Student: One lysine on a helix of this target stands out, because acidic side chains of the antibody's heavy chain and a tyrosine of its light chain all converge on it. The target is a gamma-glutamylcyclotransferase from Clostridiaceae, possibly just one domain of it, and the binder is an antibody Fv.

The target sequence is MTQKIFVYGSLMKGFFNYNNYLKDKIKSRKLAKVKGELYHLDNKGYPALLEGDDDVFGELIEIEDFDKNLVSLDTLEGYIEKNSELNEYNRVIKDIKLLDNEKILKAYVYSFNLKNIQNRNAKKTYIPSGSWREYMKVKSKRVI

The starting Fv is VH: DVQLQESGPGLVKPSQSLSLTCTVTGYSTDSDFDVNWIRQFPGNKLEWMGYISVYLQYYYNPSLKSRISITRDTSKNQFFLQLNSVTTEDTATYYCAIEDIDFEYWGQGTLVTVSA VL: DIVLTQSPTIMSVSPGEKVTLTCSASSSVDSYGLYWYQQKPGSSPKVWIYSASNLASGVPARFSGSGSGTSYSLTISSMEAEDAASYFCLQYRVGGKTFGGGTKLELK

Here is the predicted structure of the unmutated complex.
């Protein structure tokens, strides 16, 4: 049973959900990638992972108090129950490749749910680089 | 405080390779940033040469992509530029710069002259 | 590829006068990726304006940036001696950056 989560969007270190959901709860954090296709949700301001053959980059994390904190992440991601058409994101298990040593590990990933009718109609922009971090650096970098 | 220092030979002969090192100090080794190389020609024009992302994705200026290599030694916070087959037109001041979502820092630059 | 054109190459301005520097793109660019850099002799460039209109930390309020699409400008409401420098626009995009040719701003 995996107790690892792959994050590719607002839960990454330096982004707007990290402090409320993950800060001070991280046991380990490693740069990693997953296969898929990455989009930015234009009207939401956060990304969507769909099936595909691109490399999508993010972070493989282990969190303290896993079962409790997984409930909080499920709530944030709008995951209600397995296979529900009401889920905003589905929590699934995918193979994750570490960037430092190319080892493959299984982890939970929140994939965008196209069975949800509101998601099917969502305006989205394809991210060919597979990196939401790089996309947001163009859109929201600040020089403070 | 964060500091970047470019180092390498100041004089390179035509047809040889130009090799520079960027050393970053005063920054946490677990911090994520992209590393850019930029050069400035006599006459003041700036040219972005390329960058390596935190995910080790490499992006090069198309005008240089057959000659350029940017690499990273993650254990030492050192970053390398190699430019092959140089000509006198590659004479410039070479800068490294690091950046992420909320910062950008530049080195002081190093002059490389390509001359016979 | 995008070409950024800055004209004129050199501009001489008296103290207290309004300055407008222009940056023209060969095709439309996302204003979030449009930057201005200031460079003084002997120093590296510094980000001066980011995302077309936002002042970097420490930049005097007499500076402003504006524009969209193919036309961008940097304005100094009243020229000061310390503003004499070279100014470069830049287009930042995922996987690439392009500098404009620069304008050298001189005090008359």

How should I picture the site?

Tutor: That lysine is K137. Its helix runs from R133 to K139 and leads into a tail carrying K141, R142, V143 and I144, while L31, F57 and L99 form a nonpolar patch nearby. Target residues have no prefix, H: and L: mark the heavy and light chains, and numbering is sequential along each chain. All structures and binding outcomes here are computed predictions, with nothing measured. Each trial is compared with the parent sequence, the best design up to that point.

Student: We begin with F to L at position H:103 in CDR-H3, where the phenylalanine only grazes K141 and R142. What happens?

Tutor: The variant is expected to be a weaker binder, so phenylalanine stays. Leucine still brushes R142 and H:Y55 gains G58, but L:Y50 loses V143, and L:S57 loses both V143 and I144. The ring may help position the light chain against the tail.

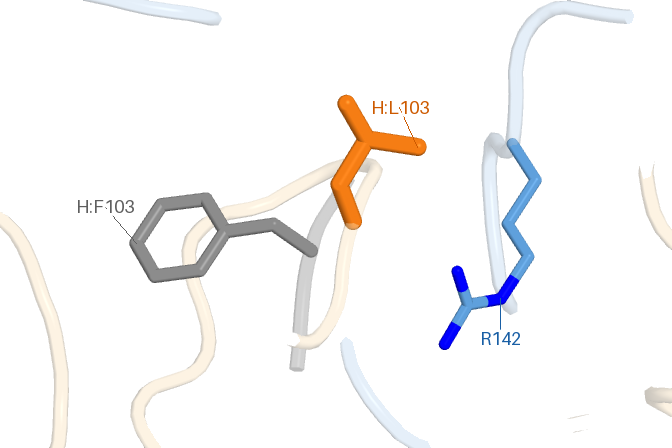
F to L at position H:103 is shown near R142, with the old side chain gray, the new one orange and target residues blue. Throughout, dashed lines are the polar contacts of just the one model drawn; the discussion ignores those that don't recur across predictions.

Student: What about G to I at position L:33 in CDR-L1? The glycine hardly reaches V138.

Tutor: That is predicted to be tolerated, without displacing the parent sequence. Isoleucine makes equally faint contact with V138, and L:Y92 picks up packing against K141. There seems to be room for a side chain, but little for it to grip.

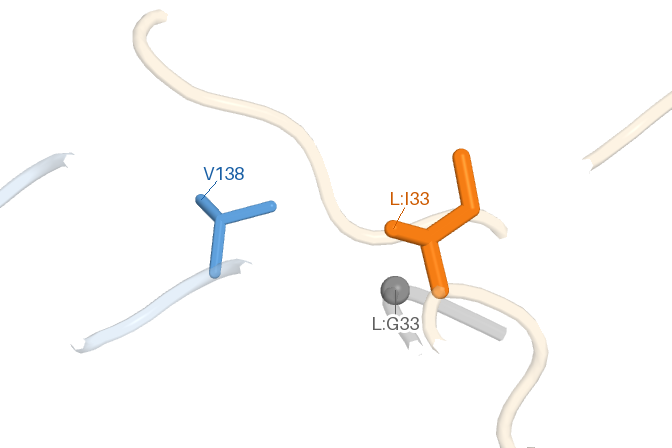
G to I at position L:33 is shown beside V138.

Student: Suppose we combine D to F at position H:34 with D to R at position H:100. H:D34 forms a salt bridge with K137 while sitting near the like-charged E134, and H:D100 pairs with R133.

Tutor: The result is expected to be a far weaker binder, and the pair is dropped. No reliable pose emerges, so there are no new contacts to describe. Removing acids and adding a positive charge opposite a basic helix is a plausible cause, though neither mutation can be blamed alone.

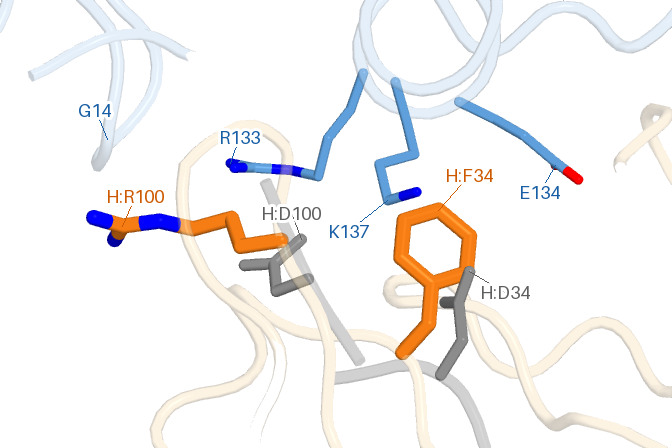
D to F at position H:34 and D to R at position H:100 are shown with G14, R133, E134 and K137.

Student: On the light chain, take Y to W at position L:35 with S to F at position L:57. The tyrosine rests on K141, while the serine touches I144 and makes a backbone hydrogen bond with V143.

Tutor: Predicted binding is about the same, and the parent sequence stands. Tryptophan still lies against K141, and phenylalanine meets I144 without the backbone bond. The larger rings apparently cover much the same surface as before.

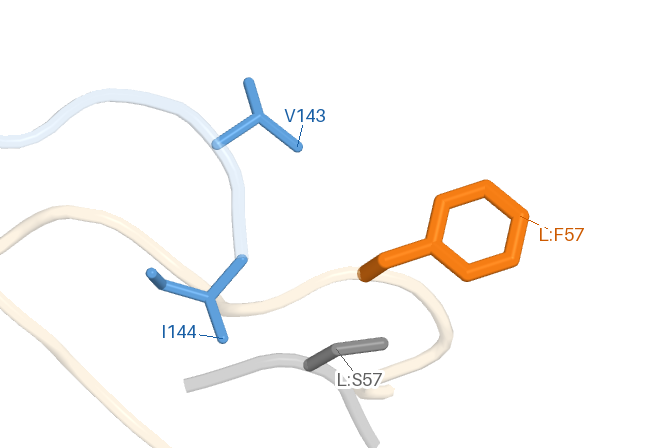
S to F at position L:57 is shown with V143 and I144.

Student: How about Y to R at position H:55 with E to A at position H:104? The CDR-H2 tyrosine nestles against F57, L99, S131 and R133, and the glutamate pairs with K141.

Tutor: Together they are predicted to be severely damaging and are not kept. The complex has no trustworthy arrangement. Arginine would bring positive charge to a largely nonpolar patch beside R133, and alanine cannot form a salt bridge, so either or both could be responsible.

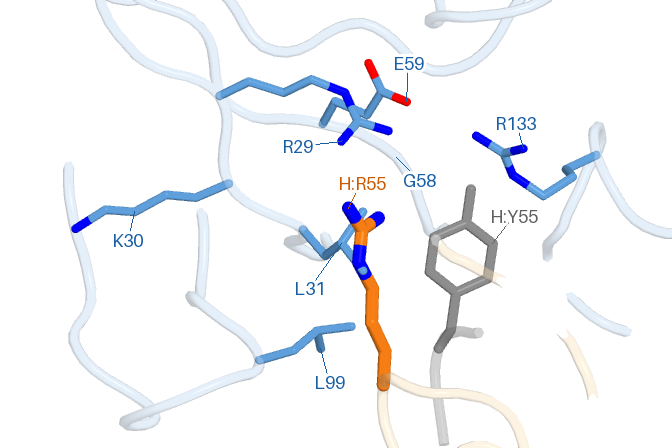
Y to R at position H:55 is laid onto the parent sequence's pose, with R29, K30, L31, G58, E59, L99 and R133.

Student: And F to Y at position H:103, at the fringe of K141 and R142?

Tutor: This is predicted to be tolerated, with no gain to carry forward. Tyrosine skims the same residues. Set beside the leucine result, it suggests that the aromatic ring matters and the hydroxyl adds little.

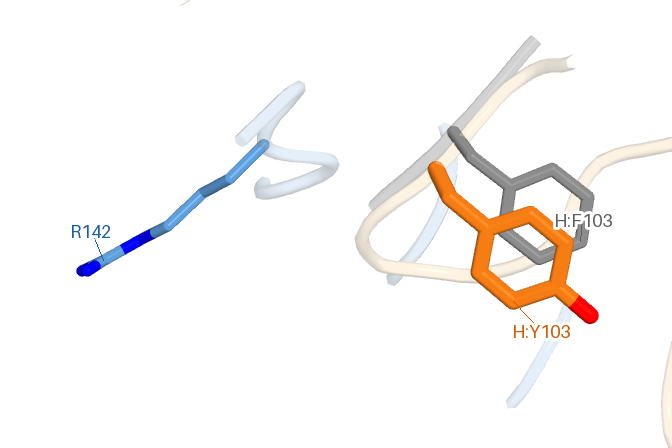
F to Y at position H:103 is shown near R142.

Student: H:Y51 in CDR-H2 hydrogen bonds to E134. What does Y to L at position H:51 do?

Tutor: Binding is expected to be essentially unchanged, and the parent sequence remains. Leucine has no consistent contact with the target, so that hydrogen bond appears dispensable. Water may satisfy E134 about as well.

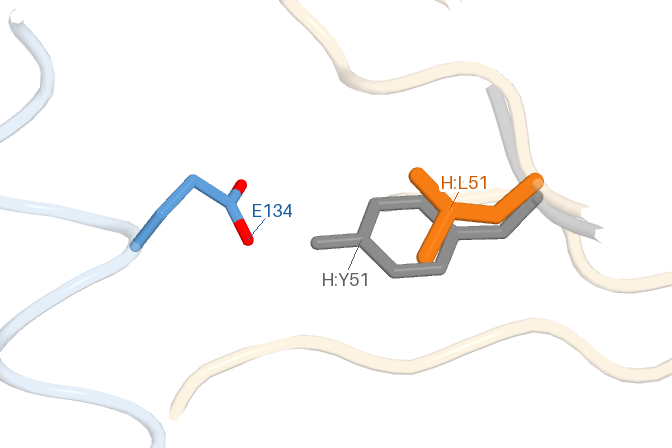
Y to L at position H:51 is shown with E134.

Student: Consider I to L at position H:101. This CDR-H3 isoleucine lies against M136 and K137, with a backbone hydrogen bond to R142.

Tutor: The variant is expected to be a stronger binder and becomes the parent sequence. Leucine packs against G14 and F15 instead and still hydrogen bonds to R142. Elsewhere, H:E99 stops packing on K137, and L:V47 and L:A56 let go of V143. Leucine branches farther from the backbone than isoleucine, which probably lets it reach the loop carrying F15.

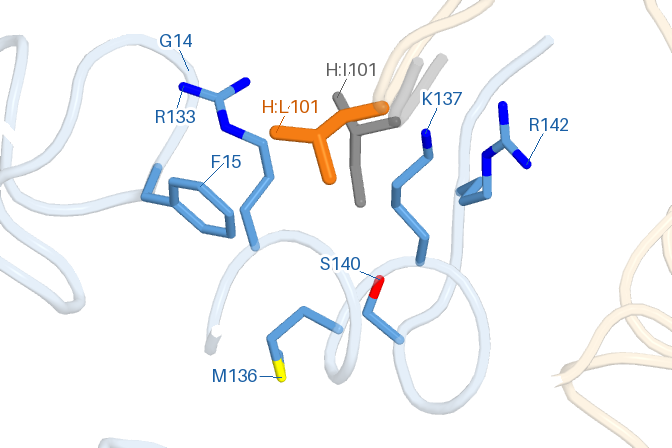
I to L at position H:101 is shown with G14, F15, R133, M136, K137, S140 and R142.

Student: With H:L101 in place, H:F103 has no lasting target contact. How does F to Y at position H:103 fare in this setting?

Tutor: It is predicted to be neutral, so phenylalanine is retained. Tyrosine now packs against V143 and I144, and the gains elsewhere include a salt bridge from H:D30 to K13. However, H:D100 loses its bridge to R133 and L:Y50 loses V143, so the changes may cancel.

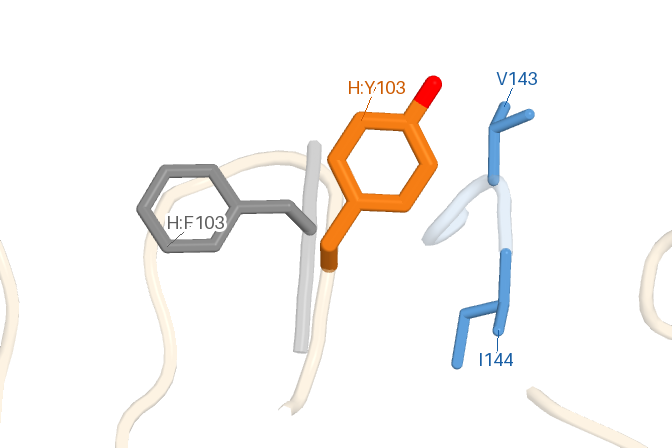
F to Y at position H:103 is shown with V143 and I144.

Student: What of V to A at position H:54 with Y to G at position H:55? The valine lightly touches L31 and R133. The tyrosine now packs against L31, F57, L99, S131 and R133, and also hydrogen bonds to R133.

Tutor: A much weaker binder is expected, and both are discarded. Alanine keeps the valine's faint contacts, but glycine only skims L31 and L99. H:Q57 loses its hydrogen bond to S129 and H:E99 its bridge to K137. Emptying the tyrosine's patch is the likeliest cause, although the alanine may contribute.

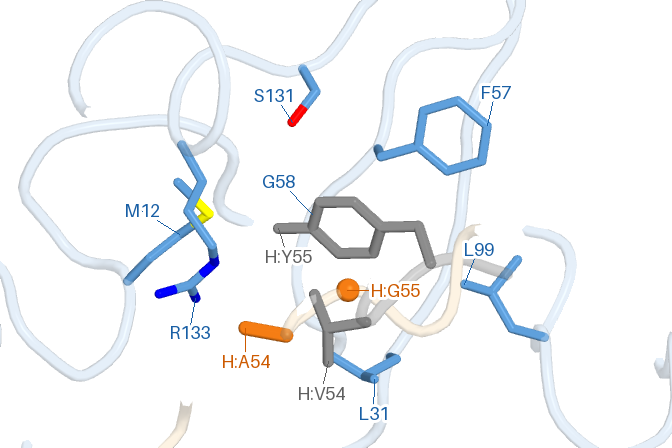
Y to G at position H:55 and V to A at position H:54 are shown with M12, L31, F57, G58, L99, S131 and R133.

Student: Take Y to Q at position L:50 with Y to W at position L:92. Framework residue L:Y50 lies along R142, V143 and I144. L:Y92 in CDR-L3 packs against K137 and V138 and hydrogen bonds to E134 and K137.

Tutor: The combination is predicted to be damaging, so both tyrosines stay. Glutamine makes no stable contact, while tryptophan keeps the packing without the hydrogen bonds. The cost could come from the tail, the helix or both.

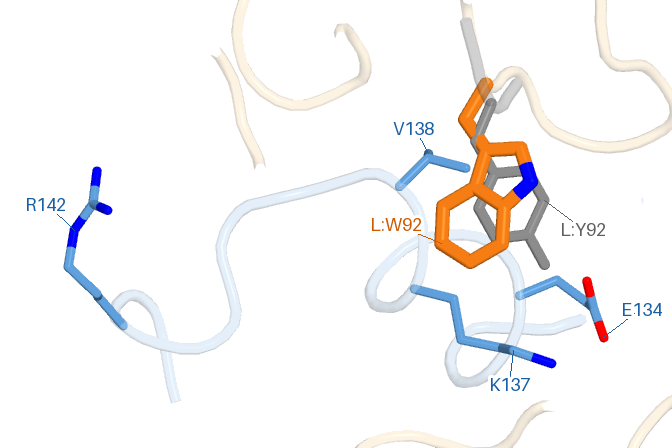
Y to W at position L:92 is shown with E134, K137, V138 and R142.

Student: What follows from Y to I at position H:55 with V to I at position L:94? The tyrosine spans the patch from L31 to R133, and the valine rests on E134.

Tutor: This variant is expected to be a far weaker binder and is set aside. H:I55 touches only F57, whereas L:I94 keeps E134 and adds Y135. The H:Q57 bond to S129 and the H:E99 bridge to K137 disappear. A short, branched side chain probably cannot replace the broad ring, though the mutations are not separated here.

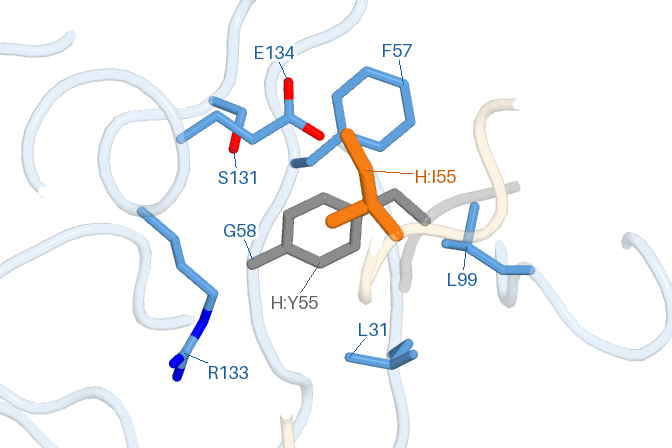
Y to I at position H:55 is shown with L31, F57, G58, L99, S131, R133 and E134.

Student: And Y to V at position L:92 alone, where the tyrosine engages E134, K137 and V138?

Tutor: Weaker binding is predicted, and the parent sequence holds. Valine reaches only V138, and H:Y55 slips off L31, although H:D30 gains a bridge to K13. This isolates L:Y92 as useful, probably because its ring lies along the lysine while its hydroxyl makes hydrogen bonds. Tryptophan lacks that hydroxyl too.

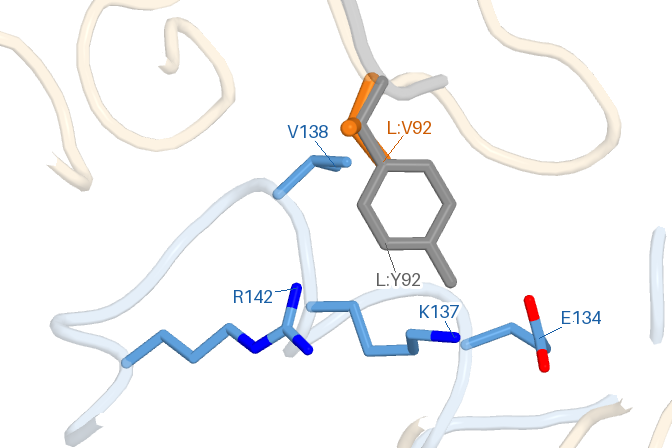
Y to V at position L:92 is shown with E134, K137, V138 and R142.

Student: Now pair Y to M at position H:55 with Y to S at position L:35. H:Y55 covers its patch beside R133, and L:Y35 hydrogen bonds to R142 in this parent sequence.

Tutor: These are predicted to be highly damaging and go no further. Methionine contacts L31, F57 and G58 but misses L99, S131 and R133. Serine has no persistent contact, and H:L101 loses G14. Either lost ring could matter, and a flexible nonpolar chain seems only a partial substitute at H:55.

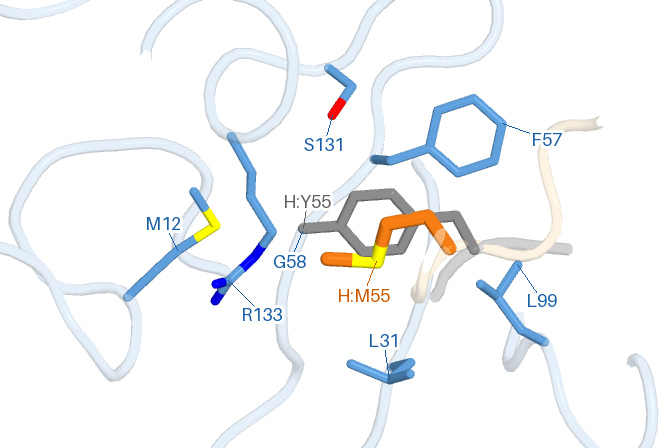
Y to M at position H:55 is shown with M12, L31, F57, G58, L99, S131 and R133.

Student: What about Y to R at position H:51 with G to L at position L:33? The tyrosine packs against E134 and hydrogen bonds to it, and the glycine is just within reach of V138.

Tutor: The outcome is expected to be a much weaker binder, so neither is adopted. Arginine forms a salt bridge with E134 but sits close to K137. Leucine packs against V138, while L:Y32 loses K139 and L:Y92 stops packing on K137. Since H:L51 and L:I33 were each tolerated earlier, charge repulsion or crowding specific to these new side chains is a reasonable guess.

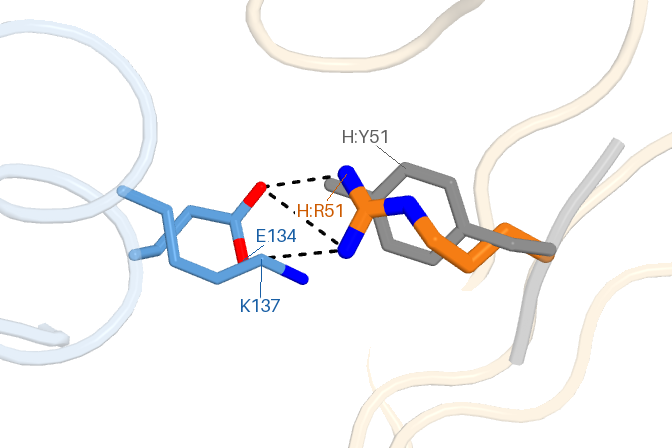
Y to R at position H:51 is shown with E134 and K137.

Student: Consider S to T at position H:53 with E to D at position H:99. The serine makes no regular target contact, and the glutamate pairs with K137.

Tutor: This pair is predicted to be advantageous and is carried forward. Threonine packs against E134, aspartate bridges both K137 and K141, and H:L101 gains M136 while losing G14. H:Y51 no longer contacts E134. The shorter acid may fit better between the lysines, and the added methyl group may improve packing, but the credit cannot be divided.

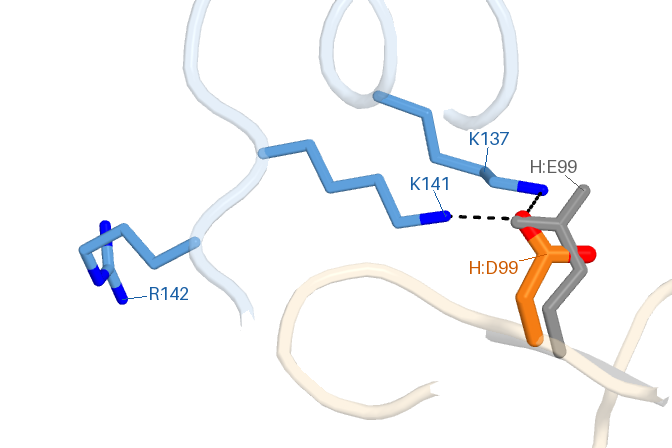
E to D at position H:99 is shown with K137, K141 and R142.

Student: Which design comes out best overall, and what does this target want?

Tutor: The best carries H:T53, H:D99 and H:L101. It has a confidently modelled interface and is expected to be a far stronger binder than the start.

Its sequence is VH: DVQLQESGPGLVKPSQSLSLTCTVTGYSTDSDFDVNWIRQFPGNKLEWMGYITVYLQYYYNPSLKSRISITRDTSKNQFFLQLNSVTTEDTATYYCAIDDLDFEYWGQGTLVTVSA VL: DIVLTQSPTIMSVSPGEKVTLTCSASSSVDSYGLYWYQQKPGSSPKVWIYSASNLASGVPARFSGSGSGTSYSLTISSMEAEDAASYFCLQYRVGGKTFGGGTKLELK

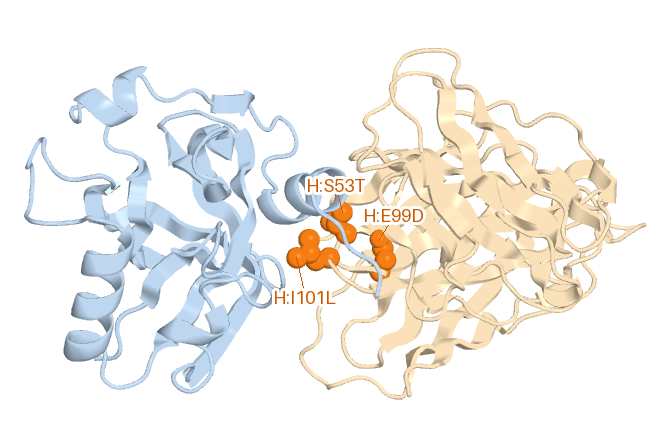
The whole final complex is shown with the target pale blue, the binder pale orange and the side chains that differ from the start as orange spheres.

Tutor: The predictions favor acids facing the target's basic residues: H:D34, H:D99, H:D100 and H:E104 around R133, K137 and K141, with H:D32 at R29 and L:D30 at K139. They favor leucine at H:101 against F15 and M136, tyrosine at L:92 against K137 and V138, and an aromatic ring at H:103. Threonine at H:53 is supported only alongside H:D99. Tyrosine at H:55 appears central to the L31, F57 and L99 patch, since every variant replacing it fares far worse, although each carries a second mutation.

The predictions argue against stripping those acids, adding positive charge near the helix, or shrinking the rings at H:55, L:92 and H:103. Extra bulk at L:35 and L:57 is tolerated, but brings no predicted gain.